# Side-chain changes in a minibinder against a CaiF/GrlA family regulator

The target was a CaiF/GrlA family transcriptional regulator from Enterobacteriaceae.

Target sequence: MPERRRRIKRHFFCPECVQDMQARPLYIIVTFWGMRTGRLLTVEAVSREFHIPQRTAKNILYYIEHEGRNHIRSRRFIQNEPTTGRRRALRILDIQDPQEIPASSGAELDVLLEPVAPTAKL

Starting binder sequence: QRYRRSRAARQAIRDTRRLARIATRNIGRYSARQLRRLARLYDRLMFRLIALALEGAEEVEREPEVRGFKRRLLRAARAQ

Predicted structure:
């Protein structure tokens, strides 16, 4: 039974239906899993199926919905759970796989790193 | 089997390292508002890395300059 443990070394398990893209960014893999299976993306389902912490799954769903919205169409659902509160879920409608994820501009970082008094005071 | 990080993941790693190094060096020169903004930027970079390259996020968080960085920022903000 040792072969199954090798898949855990990648910090997540890749379901069979998306193994053809296991080298892609994780959020892309999760998105295609949702689209190919037709299943609703919930924190619990993604955490269970990809063998990742729920905190990680929650972050990935947030990324798909907000940072990925220019190439991933999704619809948000709010599921109310009496004991655990409100649960966010996504249905994936479409993806235009970019093949290369754009890097963010470094200009924002440079501006934010400027101290209050970057030069000797006048 | 080996997998490769995207350009975006490599950039986010570099930005996280640069943020931690420069902000730590200048930590006494930032306002509390700036320190909190830098902490939010760190959170955004880490969220991006988790989505792009989970292993990379875990690796960079363990680096000495990055380890505890957000905690140092928030402590500095409270001290003002």
């Amino acid at each position: 039974m040792p072969e199954r443990r090798r898949r855990i070394k990648r910090h997540f398990f890749c379901p069979e239906c998306v193994q053809d893209m296991q080298a892609r960014p994780l959020y892309i893999i999760v998105t295609f899993w949702g689209m190919r299976t037709g299943r609703l993306l919930t924190v619990e389902a993604v955490s269970r199926e990809f063998h990742i912490p729920q905190r990680t799954a929650k972050n990935i769903l947030y990324y798909i919905e907000h940072e990925g919205r220019n190439h991933i169409r999704s619809r948000r659902f709010i599921q109310n759970e009496p004991t655990t509160g409100r649960r966010r879920a996504l249905r994936i409608l479409d993806i235009q796989d970019p093949q290369e994820i754009p890097a963010s501009s470094g200009a924002e970082l440079d501006v934010l790193l400027e101290p209050v008094a970057p030069t000797a005071k006048l | 089997q080996r997998y490769r990080r995207s350009r975006a993941a490599r950039q986010a790693i570099r930005d996280t390292r640069r943020l931690a190094r420069i902000a730590t060096r200048n930590i006494g020169r930032y306002s509390a508002r700036q320190l909190r903004r830098l902490a939010r930027l760190y959170d955004r970079l880490m969220f991006r890395l988790i989505a792009l390259a989970l292993e990379g996020a875990e690796e960079v968080e363990r680096e000495p300059e990055v380890r505890g960085f957000k905690r140092r920022l928030l402590r500095a903000a409270r001290a003002q």

Nothing was measured; all structures and effects on binding were predicted by a model.

## The binder's second helix and its surroundings

Round 1 changed L to M at position 41 and F to I at position 47, and the variant was predicted to bind far better than the start. Both positions lay in the binder's second helix. L41 had touched only target L112, whereas the longer, flexible methionine also reached E108 and L109. I47 kept the contact with target N59 and added Y62 and Y63, while binder I50 gained target I60. Broader hydrophobic packing probably explained the gain, though neither change was tested alone. Both were carried forward.

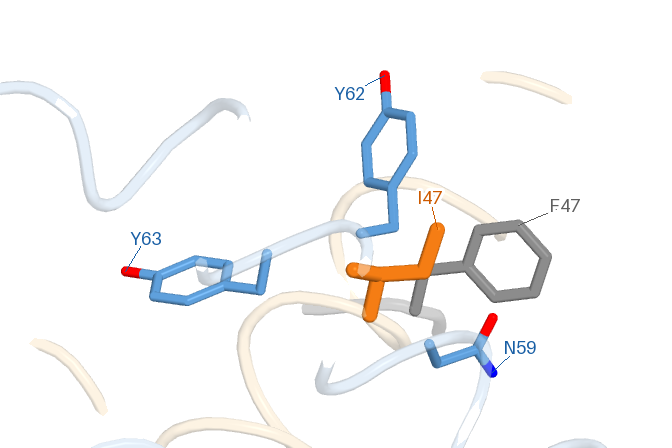
F to I at position 47, with the old side chain gray, the new one orange and target N59, Y62 and Y63 blue. Throughout, dashed lines are the polar contacts of just the one model drawn; a bond that most other predictions lack is treated as absent in the text.

Round 2 combined R to G at position 29 with R to F at position 48; the computed outcome was a less stable complex than with the best design so far. At the end of the first helix, G29 kept a backbone hydrogen bond to target V116 but lost P115, A117 and T119. F48 lay against target Y63, I101 and S104 but could not reproduce arginine's hydrogen bond to the P102 backbone. Either loss may have mattered, and the pair was dropped.

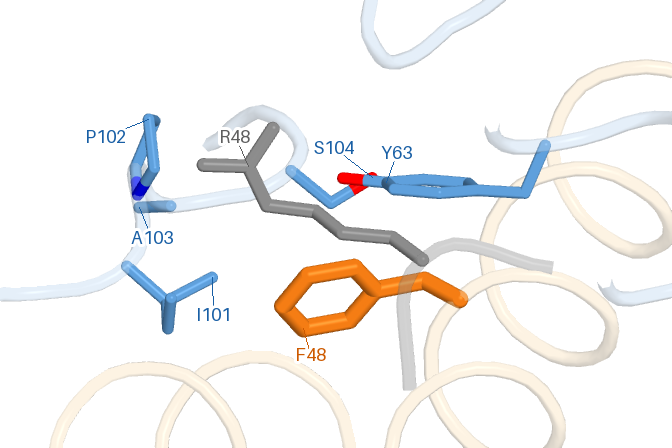
R to F at position 48, beside target Y63, I101, P102 and S104.

For round 3, A to V at position 51 and L to Y at position 52, the model expected binding to fall sharply. Binder A51 had nestled against target Y27 and Y63, its backbone hydrogen-bonded to L26 and Y27. Valine preserved these contacts and added I60, while Y52 gained target P25, I101 and a hydrogen bond to Y63. However, binder R48 lost target Y63 and P102, suggesting that extra bulk at the end of the second helix displaced a neighbour. Neither change was kept.

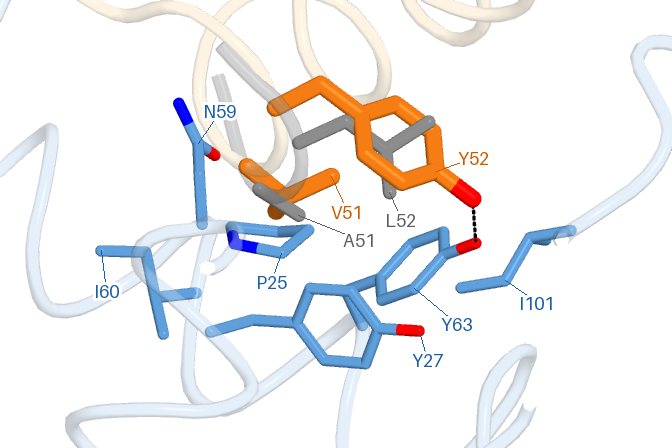
A to V at position 51 and L to Y at position 52, with target P25, Y27, I60, Y63 and I101.

## The binder's N-terminus and helical faces

With Q to S at position 1 and R to Y at position 2, in round 4, the binder's predicted hold on the target was essentially unchanged. Q1 had only grazed the target, and serine made no lasting contact. Tyrosine removed a positive charge near target R6 and met P25, but binder R7 lost its salt bridge to target E100. These effects may have been small or offsetting, and the changes were not adopted.

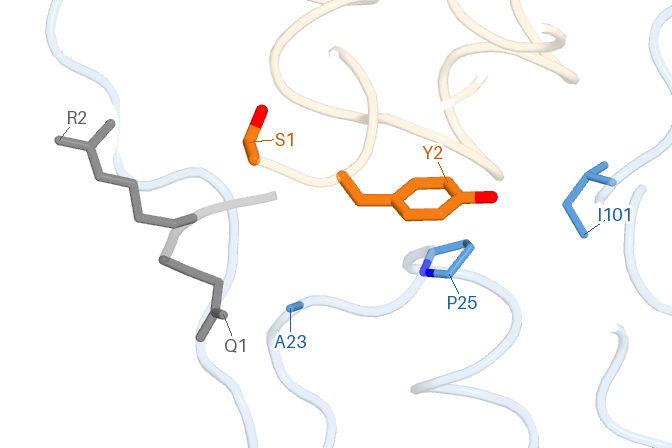
Q to S at position 1 and R to Y at position 2 near target A23, P25 and I101, with the old binder overlaid on the new pose.

Round 5 changed I to N at position 50, and the variant was expected to bind much more weakly than the best design so far. Isoleucine had rested on target N59 and I60, which asparagine scarcely reached. In the third helix, binder L54 also lost target T56, and contacts with target H11 thinned. This single change suggested that position 50 needed a hydrophobic side chain, and isoleucine stayed.

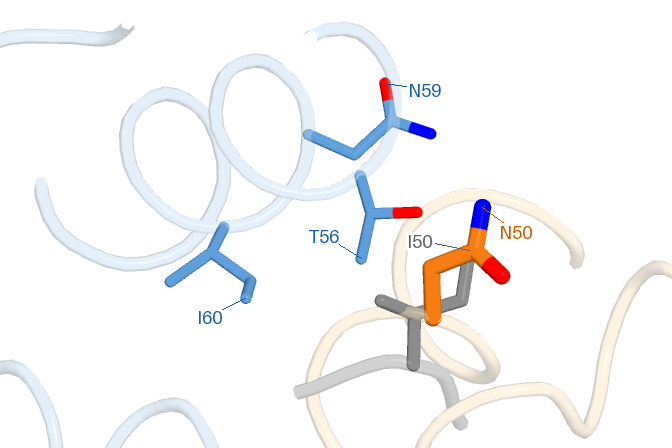
I to N at position 50, facing target T56, N59 and I60.

The round 6 variant, N to D at position 26 and L to V at position 38, was predicted to bind about as well as the best design so far. In the first helix, aspartate largely gave up asparagine's contact with target P115. In the second, valine still reached target L112, so a smaller hydrophobic residue apparently sufficed. The pair was not retained.

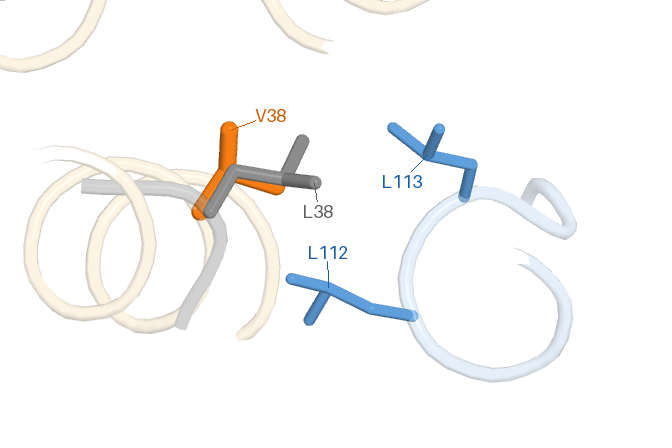
L to V at position 38, beside target L112 and L113.

In round 7, Q to I at position 11 left the modelled stability of the complex about the same. The first-helix glutamine had leaned on target A103, whereas isoleucine only brushed A103 and S104. The salt bridge from binder R7 to target E100 again disappeared without evident cost, implying that it contributed little. Glutamine remained.

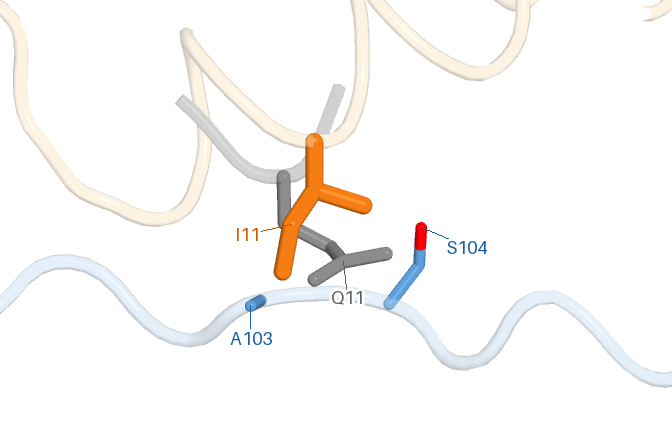
Q to I at position 11, near target A103 and S104.

## The turn between the binder's first and second helices

For round 8, R to M at position 29 and Y to N at position 30, the model expected a steep fall in binding. Binder R29 had contacted target P115, V116, A117 and T119, while Y30 had covered L113 and P115 and hydrogen-bonded to the L113 backbone. The variant could not be placed reliably on the target and was discarded. Losing the aromatic ring was a plausible cause, but could not be separated from losing the arginine.

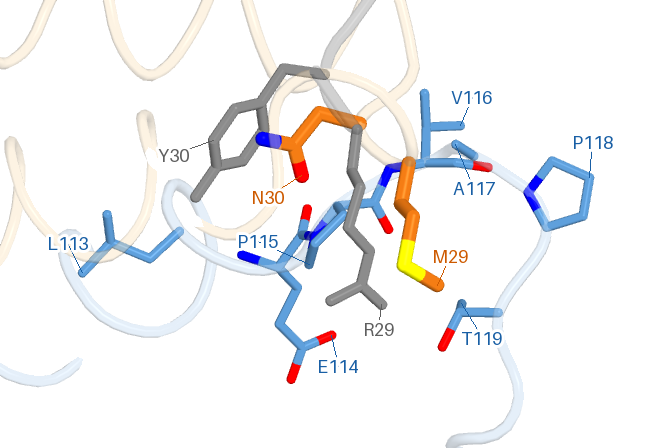
R to M at position 29 and Y to N at position 30, overlaid on the earlier pose beside target L113 through T119.

With Y to D at position 30 and R to K at position 48, in round 9, the predicted hold loosened greatly. No trustworthy arrangement of the complex emerged, so the new contacts were unknown. Aspartate would have put a charge beside nonpolar target L113 and P115, and lysine might not have reproduced arginine's contacts with Y63 and P102. Both changes were set aside.

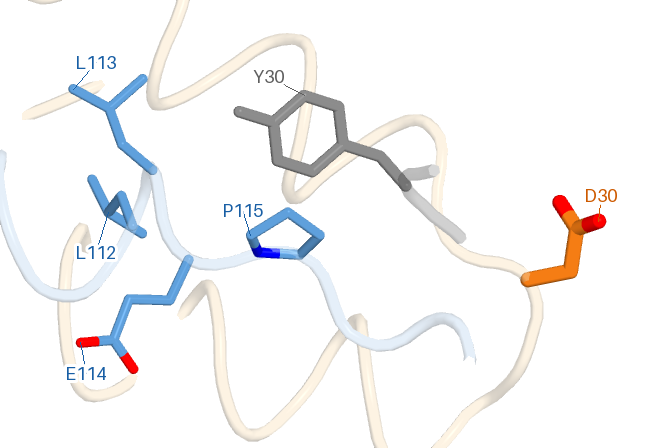
Y to D at position 30, overlaid on the earlier pose near target L112, L113, E114 and P115.

## The rim and centre of the interface

Round 10 changed E to Y at position 55, in the third helix, and the variant was expected to bind about as tightly as the best design so far. Tyrosine lay against target H11, as glutamate had. Binder E58 lost H11 and binder I50 lost target I60, while binder R44 gained a salt bridge to target E67. These shifts seemed to offer no net benefit, and glutamate stayed.

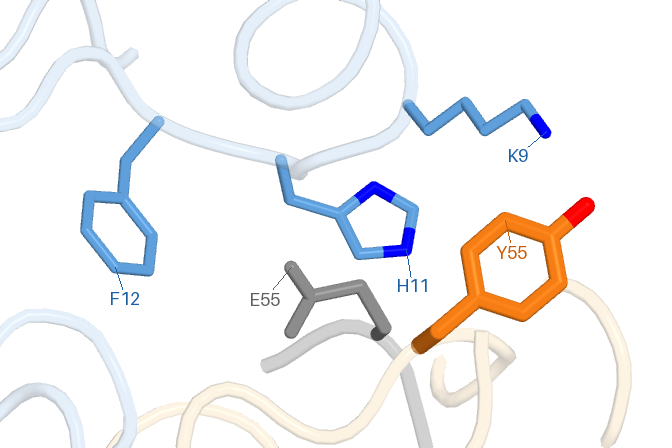
E to Y at position 55, with target K9, H11 and F12.

For the round 11 variant, Q to R at position 11 and V to F at position 66, predicted binding was worse. Arginine only skimmed target A103 and S104, much as the tolerated isoleucine had. Position 66, in a loop, had no persistent target contact with either side chain. The contacts did not explain the decline, and the pair was dropped.

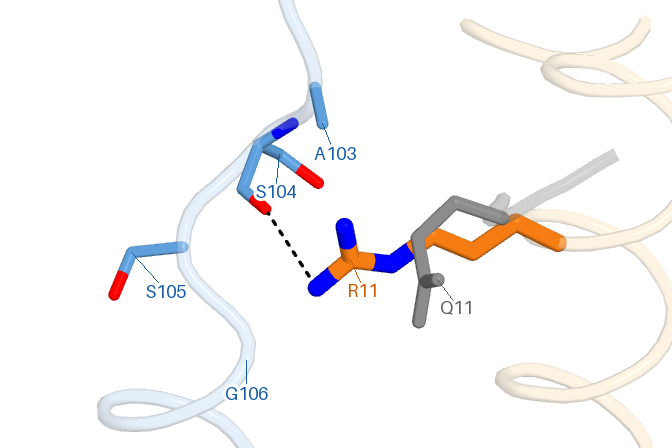
Q to R at position 11, beside target A103, S104, S105 and G106.

In round 12, R to K at position 40 left the computed stability of the complex essentially unchanged. Neither residue engaged the target steadily from this second-helix site, and the positive charge was conserved, which probably accounted for the tolerance. Arginine was kept.

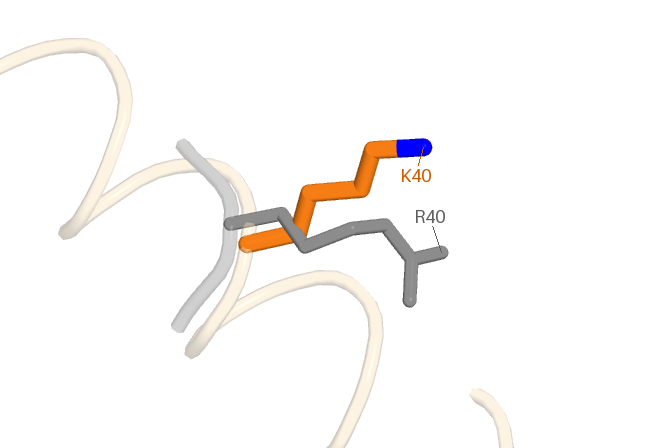
R to K at position 40, with no target residue near enough to be drawn.

For round 13, R to Y at position 29 and A to W at position 51, the model expected binding to drop substantially. It found no dependable placement for the variant, which was not pursued. Tryptophan probably could not fit where the binder's backbone approached target L26 and Y27, although replacing R29 may also have contributed.

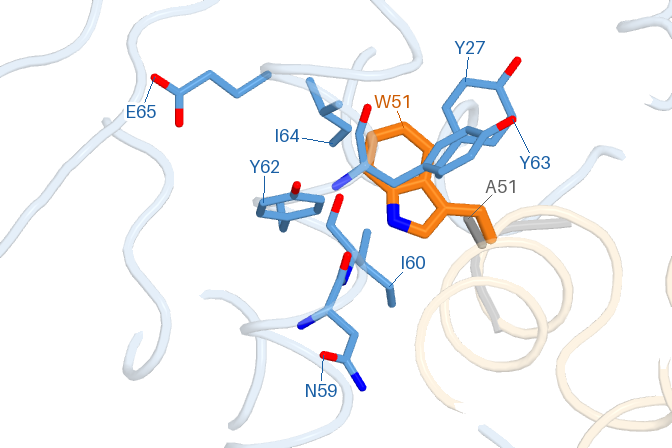
A to W at position 51, overlaid on the earlier pose among target Y27, N59, I60, Y62 and Y63.

With L to R at position 45, in round 14, the binder's predicted hold tightened. The second-helix leucine had made no sustained target contact, whereas the longer, polar arginine hydrogen-bonded to target S104. Elsewhere, binder Y3 gained a hydrogen bond to target R10, and binder L19 met target L113. Binder R29 and Q34 lost their bonds to the target V116 backbone, and Y30 lost its packing against L113. The new contacts apparently outweighed these losses, and the variant became the best design so far.

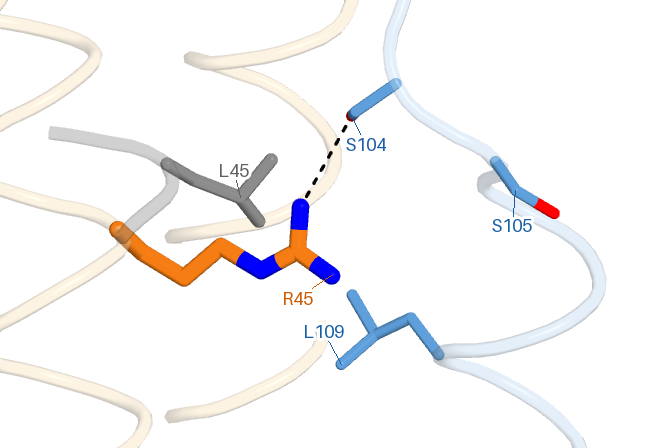
L to R at position 45, near target S104, S105 and L109.

## The binder's N-terminal loop and helical contacts

Round 15 changed Y to W at position 3 and L to V at position 54, and the variant was expected to bind far more weakly than the design it came from, which now carried R45. Binder Y3 had lain against target I8, R10 and A23, but tryptophan found no stable partner. Binder L54 had spanned target H11, L26 and T56, whereas the shorter valine made only glancing contact. Either loss could have been responsible, and neither change was kept.

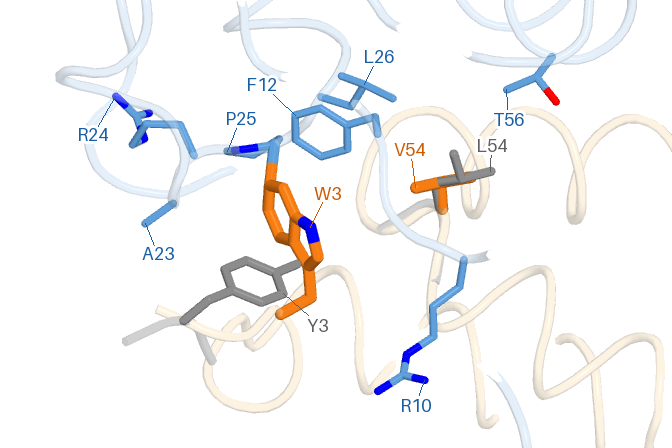
Y to W at position 3 and L to V at position 54 near target R10, A23, L26 and T56, with the old binder overlaid on the new pose.

The round 16 variant, R to A at position 37, was predicted to bind far worse. This second-helix arginine had only grazed target L112, and alanine made no regular contact, so the local contacts did not explain so large an effect. An indirect shift was possible: binder Y3 lost its hydrogen bond to target R10, and binder D15 and I50 parted from target L109 and I60, respectively. Arginine stayed.

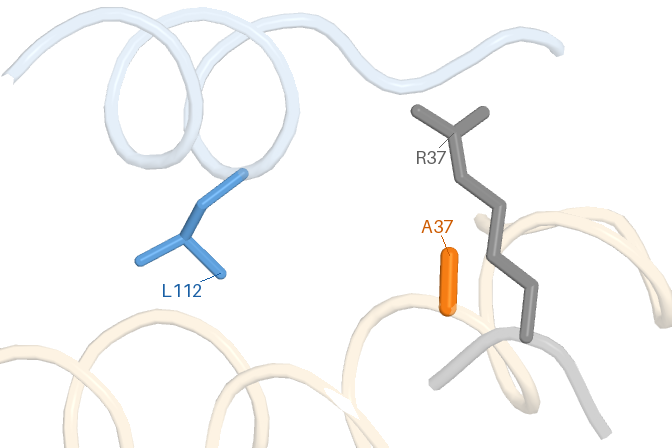
R to A at position 37, beside target L112.

Round 17 paired Q to S at position 1 with R to Q at position 5; the computed outcome was a strongly destabilized complex. In the best design so far, binder Q1 hydrogen-bonded to target Q22 and binder R5 rested on target I8. Neither replacement held on, and binder Y3 also lost target I8 and R10. S1 had been tolerated in round 4, which cast suspicion on position 5, but Q1 had been less engaged then. Both changes were discarded.

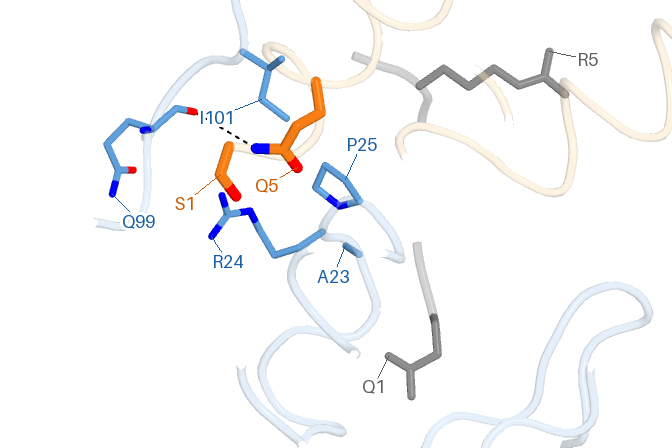
Q to S at position 1 and R to Q at position 5 near target A23, P25 and I101, with the old binder overlaid on the new pose.

For round 18, A to I at position 8 and A to L at position 51, the model expected a large fall in binding. The alanines had sat against target I101 and against Y27 and Y63, respectively, and the variant's binding geometry was uncertain. Crowding at position 51 would fit the valine and tryptophan results, although each enlargement had come with another change. Both alanines were retained.

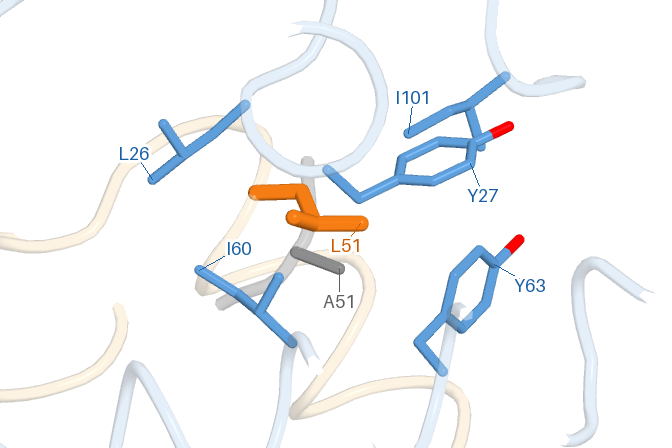
A to L at position 51, overlaid on the earlier pose with target L26, Y27, I60, Y63 and I101.

With R to L at position 4, in round 19, the predicted hold loosened sharply. Binder R4 had packed against target R5 despite their like charges. Leucine removed that potential repulsion but also the contact, and binder Y3 again came away from target I8 and R10. Arginine may have helped to position the whole loop, and it was kept.

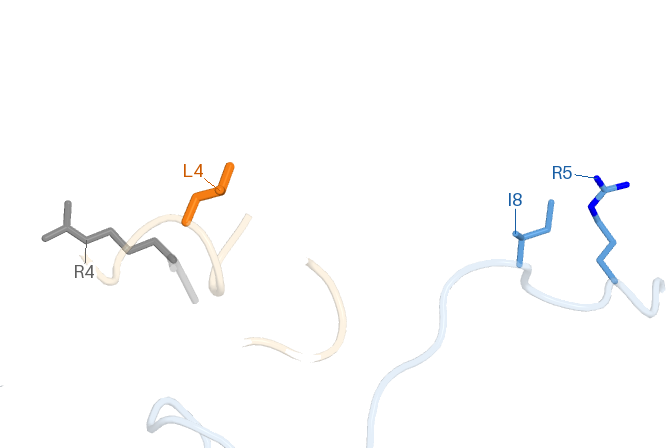
R to L at position 4, next to target R5 and I8.

## The whole interface

The best design overall came from round 14 and was predicted to bind far better than the start, with a confidently modelled interface. It carried L to M at position 41, L to R at position 45 and F to I at position 47.

Final binder sequence: QRYRRSRAARQAIRDTRRLARIATRNIGRYSARQLRRLARMYDRRMIRLIALALEGAEEVEREPEVRGFKRRLLRAARAQ

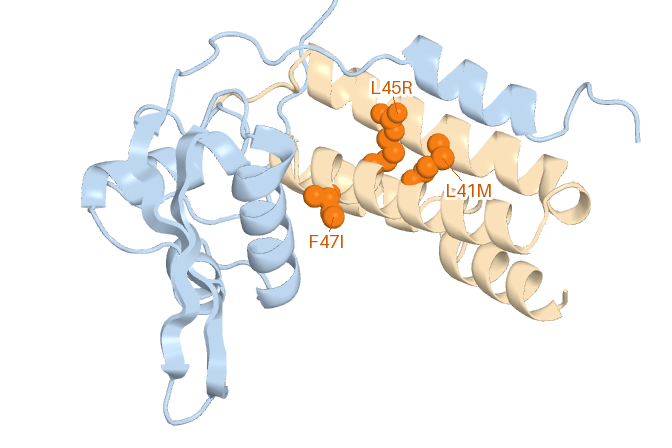
The whole final complex, with the target pale blue, the binder pale orange and side chains that differ from the start as orange spheres.

The predictions favored a hydrophobic face on the binder's second helix: M41 against target L109 and L112, I47 against N59, Y62 and Y63, and I50 against N59 and I60. They also favored a small A51, whose backbone bonded to target L26 and Y27, with leucines nearby at positions 52 and 54. Long hydrogen-bond donors, binder R45 and R48, suited the target loop at S104 and P102. In the binder's N-terminal loop, the preferred arrangement was Y3 against target I8 and R10, accompanied by Q1, R4 and R5.

The predictions disfavored asparagine at binder position 50, alanine at 37 and leucine at 4, each tested alone. Paired changes also argued against enlarging A51, shortening L54, or replacing Y3, R5, R29, Y30 or R48. There was more latitude for isoleucine at position 11, valine at 38, lysine at 40 and tyrosine at 55, though none of those variants improved predicted binding.